Nanobody variants against the DAC domain of Clostridium botulinum DisA

The target was the DAC domain of the DNA integrity scanning protein DisA: DKELMNILKIMAPGTPLREGLENILRAKTGGLLILGDSDQILKLVDGGFKINSEYSPSYVYELAKMDGSIVLSSDLKKILCANAQLIPDSSIPTFETGTRHRTADRVAKQTGAIVIAISQRRNIITVYKGGIKYVLRDS

The starting binder was a nanobody: QLQLVESGGGLVQAGGSMRLSCAASGFTLTGPSGWHRQAPGKQRELVAKIDRGDTYYDDSVKGRFTISRDNTKNTVYLQMNSLKVEDTAVYYCAAEHERYILLYMYWGQGTQVTVSS

Predicted starting complex, target first:
């Protein structure tokens, strides 16, 4: 399954993305990250700070302390912006109950992008892609 | 074939009660399952969800609706009491099903609930 392998690859222990997500989780700030910079994705992004820096696990740790989302380039090498509001089509149904996770699910369904929501309360990382959901718990 | 089949909808008087059923076939209900509704001209909204012992209810139905699941019948229920005209909608059953490590969402075809004054 191509989608499964792709999700497993980017989330593998030791990858720079996984390290950044774990840093955010340990910081207990929560987080919302969207992976991709297509026009379809960028049209959903409202406001925020332009960053345009190389990706670093320590940078996303700090940036996640702000409200809103972090947008990464499609190749996962750059942080494009932070503190951005994602505004998906609200008619897209979702089973999620919290605002962050509802937004993540809808954006992933609408754009096909990988969207990651981090819940400090539940201590979990949830990955959304096109209506498929992967929940990463401790170890 | 993985399916969710709703039943129990229909016409009911305001203040009345109705119970919706959603039977799963082709997989076992072990993850989150629940109900959405869509009123004419409005967006589909989550009404109630049950996940093991945890329940969620939209504020508009809290105290009036009760979600439950019968694992022996592989069925999730929505008991609707003190119904209001505003509850008129198509009600859709939904459930998450895990295959390997991924969660997929399945929907029923919907059942109409009409609350008359």
């Amino acid at each position: 399954d191509k989608e499964l392998m792709n999700i497993l690859k980017i989330m593998a222990p030791g990858t720079p993305l996984r390290e950044g997500l774990e840093n955010i989780l340990r910081a207990k700030t929560g987080g919302l990250l969207i992976l991709g910079d297509s026009d379809q994705i960028l049209k959903l992004v409202d406001g925020g700070f332009k960053i345009n820096s190389e990706y670093s696990p320590s940078y996303v740790y700090e940036l996640a302390k702000m409200d809103g989302s972090i947008v990464l380039s499609s190749d996962l090498k750059k942080i494009l912006c932070a503190n951005a509001q994602l505004i998906p089509d609200s008619s897209i149904p979702t089973f999620e109950t919290g605002t962050r996770h509802r937004t993540a699910d809808r954006v992933a369904k609408q754009t096909g992008a990988i969207v990651i929501a981090i819940s400090q309360r539940r201590n979990i990382i949830t990955v959304y892609k096109g209506g498929i959901k992967y929940v990463l718990r401790d170890s | 074939q993985l399916q969710l089949v709703e039943s129990g909808g229909g016409l009911v008087q305001a203040g009345g009660s109705m119970r919706l059923s959603c039977a799963a076939s082709g997989f076992t209900l072990t993850g989150p399952s629940g109900w959405h509704r869509q009123a004419p001209g409005k967006q589909r909204e989550l009404v109630a969800k049950i996940d093991r012992g945890d329940t969620y209810y939209d504020d508009s139905v809290k105290g009036r609706f009760t979600i439950s699941r019968d694992n022996t019948k592989n069925t999730v229920y929505l008991q609707m009491n003190s119904l209001k005209v505003e509850d008129t909608a198509v009600y859709y059953c939904a459930a998450e099903h895990e295959r390997y490590i991924l969660l997929y969402m399945y929907w029923g075809q919907g059942t109409q609930v009409t609350v008359s004054s």

The structures and binding effects described here were all predicted by computation, and none was measured. Residues are numbered sequentially along each chain, without an antibody numbering scheme.

The site had two parts. A target loop running from Ser90 to Thr97 lay across the nanobody's framework and CDRs, with its Phe95 surrounded by binder Pro32, His36, Leu46, Lys49, Ala94, Glu96 and Met105. Alongside it, CDR3 followed the target strand carrying Ile132, Lys133 and Tyr134 and reached the helical residues Leu4 and Leu8. Each variant was compared with its parent, the best design up to that point.

1. Serine 33 to tyrosine, in CDR1, likely disfavored complex formation strongly. Neither side chain did more than graze target Phe95, while binder Gln43 lost its hydrogen bond to target Ser90 and binder Arg44 came off target Pro93. The ring may have shifted the framework against the target loop.

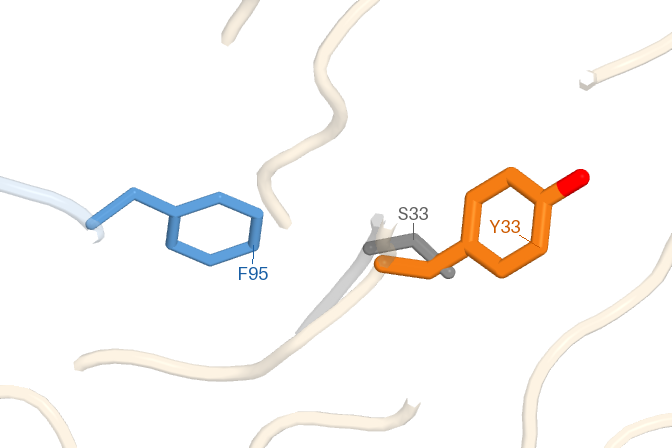
Serine 33 to tyrosine beside target Phe95, with the old side chain in gray, the new one in orange and the target in blue. Here and below, any dashes link polar atoms that lie close in one sampled model; a bond that most other predictions lack is treated as absent in the text.

2. Leucine 102 to isoleucine, in CDR3, was predicted to be highly unfavorable for binding. The leucine had rested in a hydrophobic patch of target Leu4, Ile132 and Tyr134, and the variant could not be placed reliably. As the two side chains are isomers, shape was the probable cause.

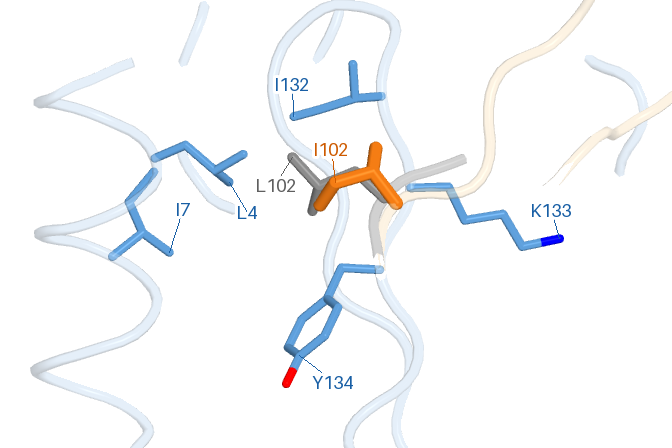
Leucine 102 to isoleucine, with target Leu4, Ile7, Ile132, Lys133 and Tyr134.

3. Our calculations indicated that glutamate 96 to isoleucine, in CDR3, strongly disfavored complex formation. The glutamate had lain against target Phe95 and formed a salt bridge with target Lys133. Isoleucine removed the charge and added a branch near the backbone, but with no dependable model of the complex, these effects could not be separated.

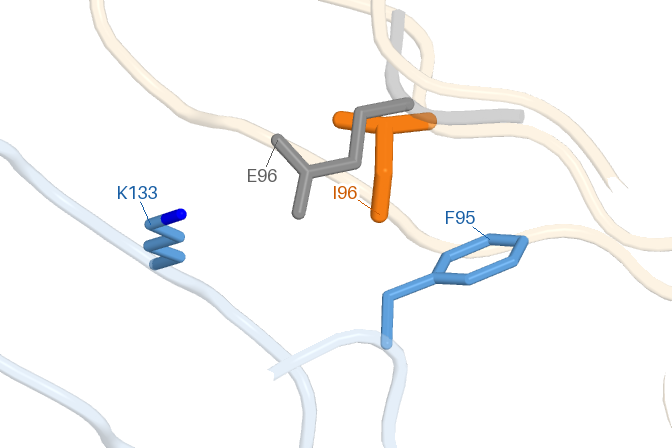
Binder glutamate 96 to isoleucine, with target Phe95 and Lys133.

4. With glycine 34 changed to histidine, in CDR1, predicted binding weakened sharply. The glycine had only brushed target Phe95, and the variant's placement was uncertain. There may have been no room for a ring here.

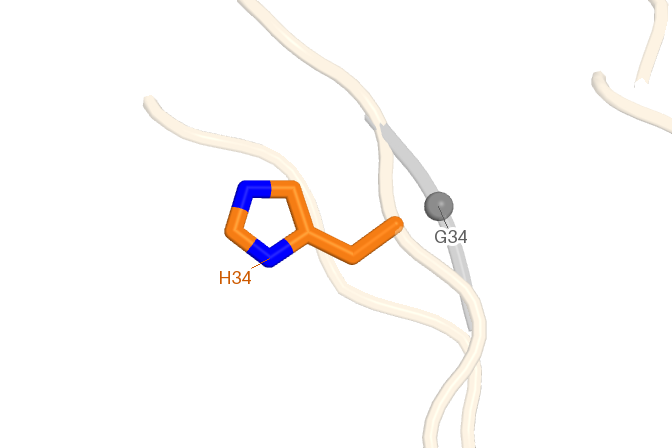
Glycine 34 to histidine, with the parent superimposed on the variant.

5. Changing glutamate 96 to leucine left the parent as the better predicted binder. Leucine still touched target Phe95 but could not form the salt bridge to target Lys133. Binder Tyr104 gained a hydrogen bond to target Asp1, but binder Pro32, Gln43 and Arg44 lost interactions with the target loop, which suggested a poorer seating there.

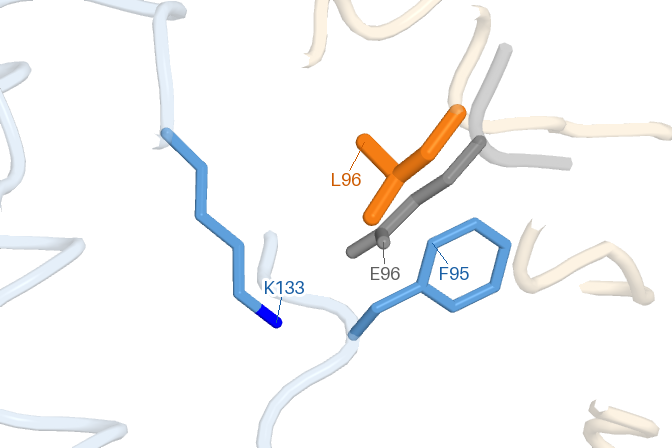
Binder glutamate 96 to leucine, with target Phe95 and Lys133.

6. Proline 32 to valine, in CDR1, likely favored complex formation, and this variant became the parent. Both residues packed against target Phe95, but the binder's Glu96 no longer sat close to the target's own Glu96. Valine may have preserved the hydrophobic contact while letting the backbone relax enough to ease that repulsion.

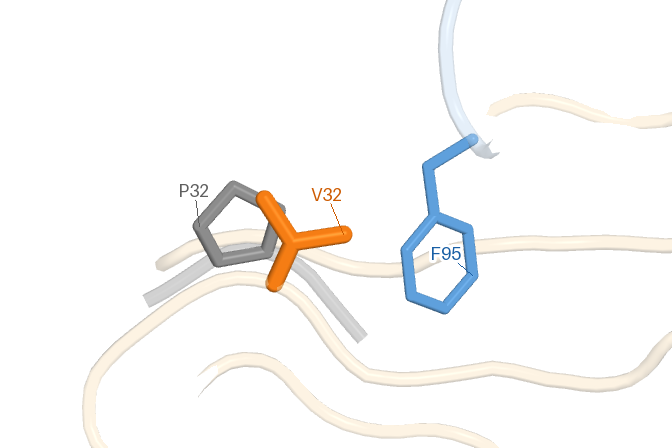
Proline 32 to valine, with target Phe95.

7. Methionine 105 to glutamate, in CDR3, was computed to be favorable for binding and was carried forward. The position gave up its contact with target Phe95 and formed a salt bridge with target Lys109. That pairing apparently outweighed both the lost packing and the nearby negative charge of target Asp105.

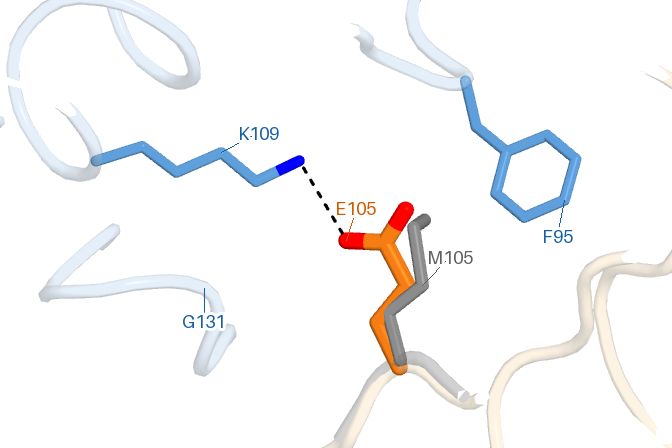
Methionine 105 to glutamate, with target Phe95, Lys109 and Gly131.

8. Our calculations indicated that isoleucine 101 to glycine, in CDR3, was roughly neutral toward complex formation, so the parent stayed. Packing against target Leu8 and Tyr134 dwindled to a light touch on Tyr134. Two new hydrogen bonds may have compensated, one from binder Tyr104 to target Asp1 and one between the backbones of binder Glu105 and target Gly131.

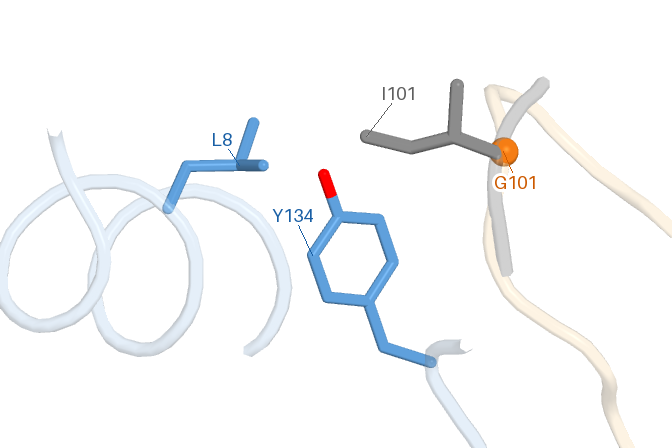
Isoleucine 101 to glycine, with target Leu8 and Tyr134.

9. With alanine 94 changed to isoleucine, at the base of CDR3, modelled binding fell steeply. The alanine's methyl group had sat directly against target Phe95, and the variant had no well-defined binding mode. The larger side chain probably claimed space that the target's ring needed.

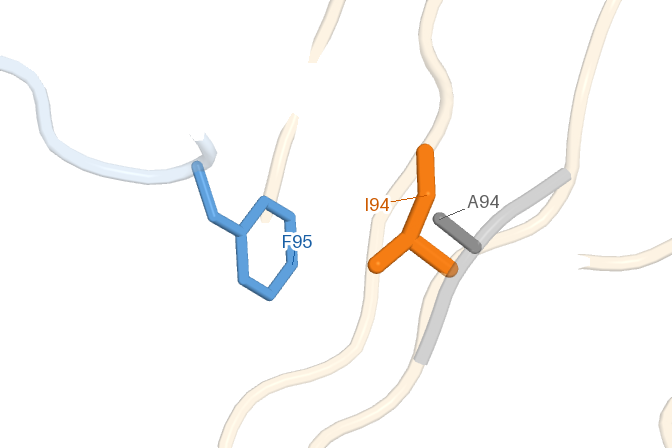
Alanine 94 to isoleucine, with target Phe95.

10. Leucine 102 to isoleucine, now alongside Val32 and Glu105, left the parent ahead in predicted binding. This time the isoleucine reached the same target residues as leucine, Leu4, Ile132 and Tyr134, but neighboring binder Ile101 lost contact with target Leu8. Moving the branch toward the backbone may have nudged this stretch of CDR3 off the helix.

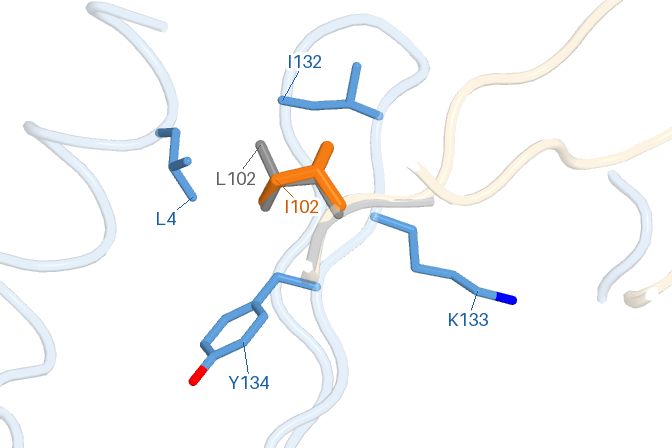
Leucine 102 to isoleucine, with target Leu4, Ile132, Lys133 and Tyr134.

11. Valine 32 to tryptophan likely disfavored complex formation by a wide margin. Valine had fitted against target Phe95, whereas the variant yielded no trustworthy arrangement of the two proteins. An indole was presumably too bulky for this edge of the pocket.

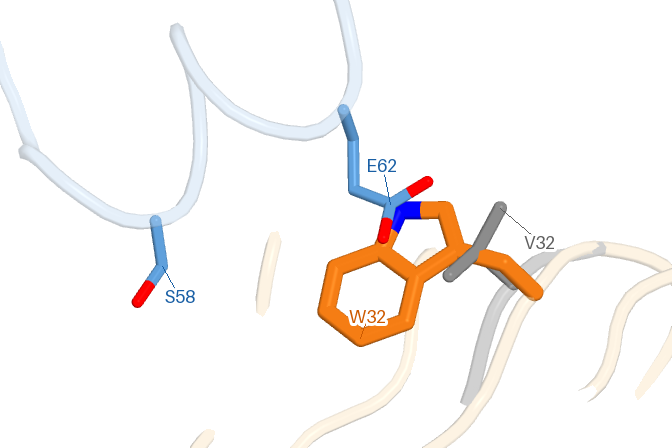
Valine 32 to tryptophan, with the parent superimposed on the variant and target Ser58 and Glu62 drawn.

12. Glycine 34 to phenylalanine was predicted to be very unfavorable for binding. As with histidine, the nanobody could not be positioned with any certainty. Both results suggested that glycine's faint contact with target Phe95 did not signal space for a ring.

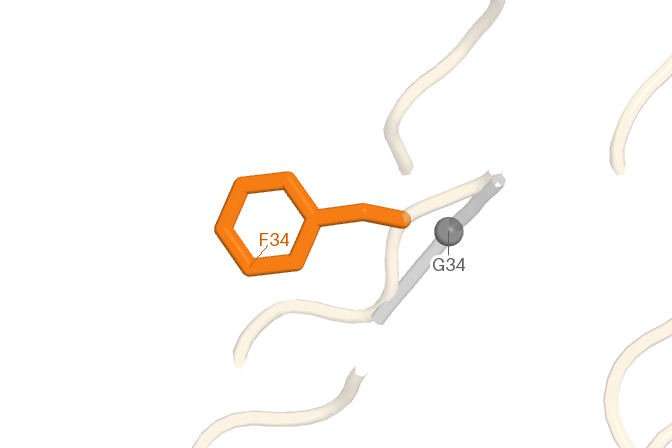
Glycine 34 to phenylalanine, with the parent superimposed on the variant.

13. Our calculations indicated that alanine 94 to methionine strongly disfavored complex formation. No reliable complex emerged to show what became of the contact with target Phe95. Since flexible methionine fared like branched isoleucine, size seemed the likelier problem.

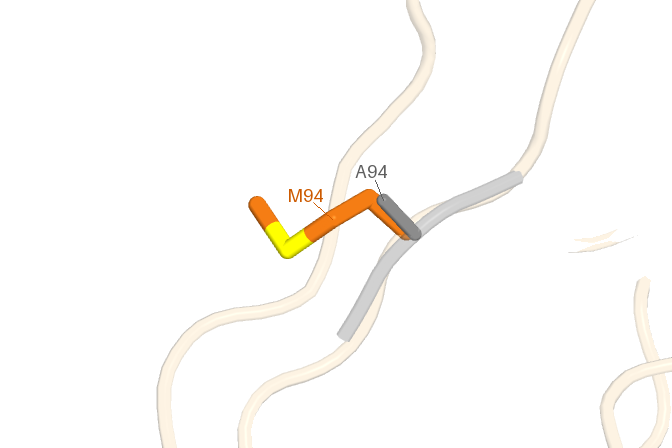
Alanine 94 to methionine, with the parent superimposed on the variant.

14. With glutamate 96 changed to phenylalanine, predicted binding improved, giving a new parent. The salt bridge was gone, but the ring packed against both target Phe95 and Lys133, and binder Glu105 gained a backbone hydrogen bond to target Gly131. A flat ring can lie against another ring and along a lysine's methylenes, which may explain the gain. Isoleucine and leucine had been tried in a different parent, so the comparison with them was imperfect.

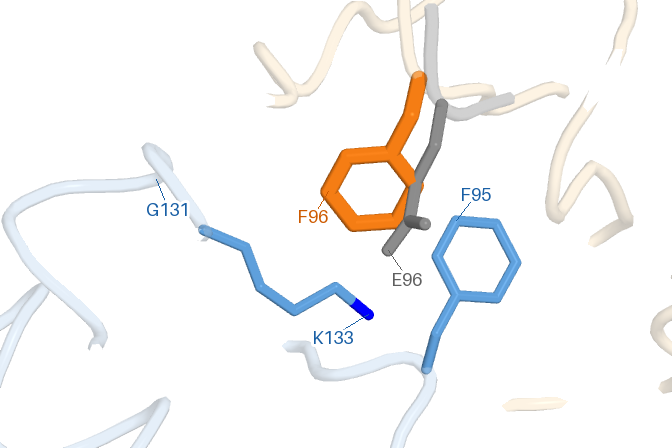
Binder glutamate 96 to phenylalanine, with target Phe95, Gly131 and Lys133.

15. Isoleucine 101 to glycine, now in the presence of Phe96, about matched the parent as a predicted binder and was not kept. Packing against target Leu8 and Tyr134 gave way to glancing contacts with target Lys133 and Tyr134. No new hydrogen bonds appeared this time, so the isoleucine side chain probably contributed little overall.

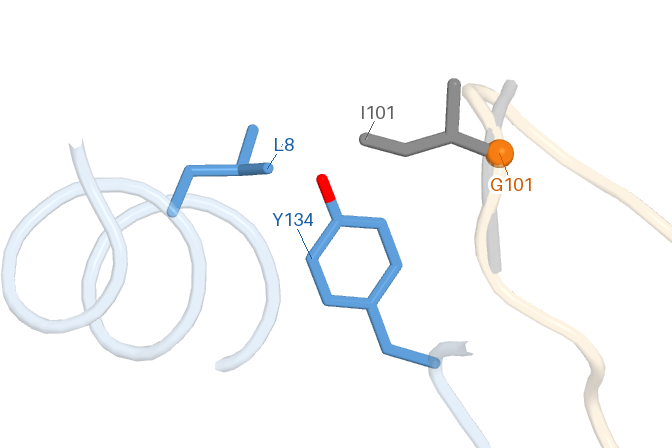
Isoleucine 101 to glycine, with target Leu8 and Tyr134.

16. Lysine 49 to tryptophan, in CDR2, likely disfavored complex formation severely. Both residues lay against target Phe95, but only lysine donated a hydrogen bond to its backbone. Losing that bond, perhaps together with the added bulk, was the plausible cause.

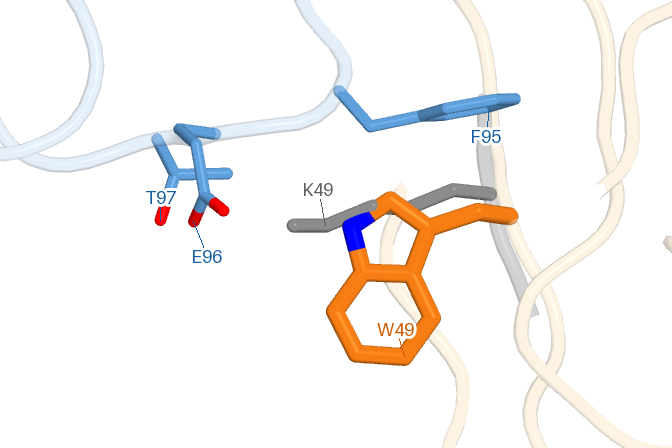
Lysine 49 to tryptophan, with target Phe95, Glu96 and Thr97.

17. Valine 32 to methionine was computed to be about neutral for binding, and valine was retained. Methionine kept the contact with target Phe95, although binder Tyr100 lost a contact it had been making with target Leu4. The position seemed to accommodate a flexible chain more easily than tryptophan's rigid rings.

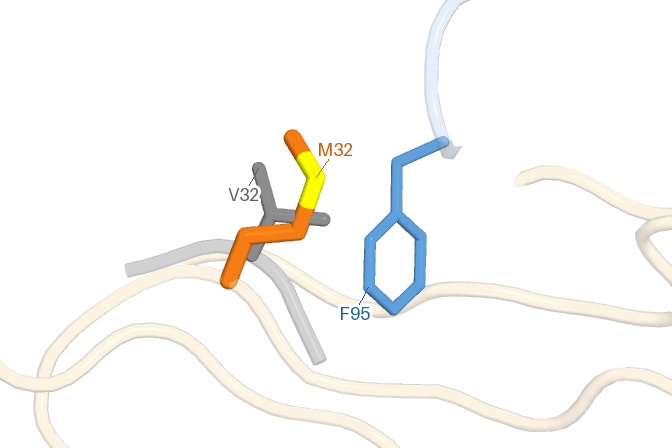
Valine 32 to methionine, with target Phe95.

18. Our calculations indicated that threonine 30 to asparagine, in CDR1, made little difference to complex formation, and the parent stood. Neither residue made a lasting contact with the target, which fitted the result.

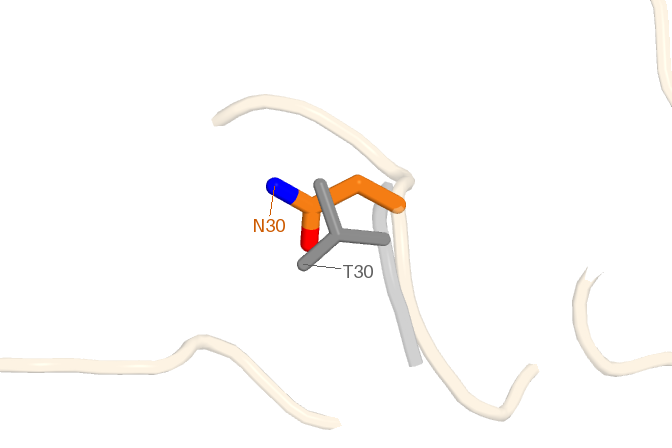
Threonine 30 to asparagine, with no target residue near enough to draw.

19. With phenylalanine 96 changed to arginine, predicted binding held about steady, so phenylalanine remained. Arginine kept the packing against target Phe95 and Lys133 and formed salt bridges with target Glu96 and Asp105, but it also approached the positive charges of target Lys109 and Lys133. Binder Glu105 gained contact with target Phe95 while losing its backbone bond to target Gly131, and binder Tyr100 left target Leu4. The gains and losses appeared to cancel.

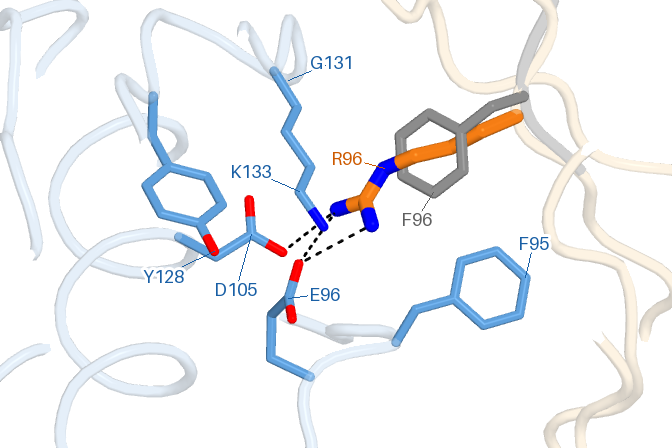
Phenylalanine 96 to arginine, with target Phe95, Glu96, Asp105, Tyr128, Gly131 and Lys133.

The best design combined proline 32 to valine, methionine 105 to glutamate and glutamate 96 to phenylalanine. It was predicted to bind far better than the starting nanobody, and its interface was modelled with confidence.

Its sequence was: QLQLVESGGGLVQAGGSMRLSCAASGFTLTGVSGWHRQAPGKQRELVAKIDRGDTYYDDSVKGRFTISRDNTKNTVYLQMNSLKVEDTAVYYCAAFHERYILLYEYWGQGTQVTVSS

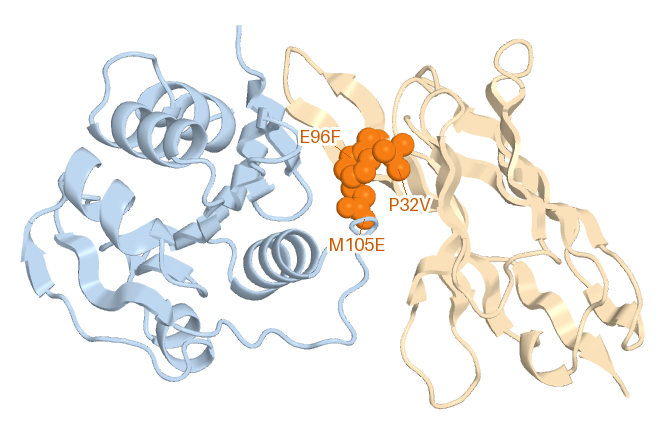
The final complex, with the target in pale blue, the binder in pale orange and the side chains that differ from the start as orange spheres.

The predictions favored a binder that enclosed target Phe95 without crowding it. Binder Val32, His36, Leu46, Lys49, Ala94 and Phe96 lined that pocket, with His36 and Lys49 hydrogen bonding to the target backbone, while binder Gln43, Arg44, Tyr56 and Trp107 held the flanking parts of the loop. The preferred choices were the small glycine at 34 and alanine at 94, valine or methionine at 32, and lysine at 49. At 96, phenylalanine and arginine, both spanning target Phe95 and Lys133, served about equally.

Along the target strand, the best model had leucine at binder position 102 in the hydrophobic patch, backbone hydrogen bonds from 103 and 105, and glutamate at 105 facing target Lys109. Binder positions 30 and 101 tolerated the changes tried. The predictions argued against large side chains at 33, 34 and 94, tryptophan at 32 or 49, isoleucine at 102 and, at least in the starting nanobody, isoleucine or leucine at 96.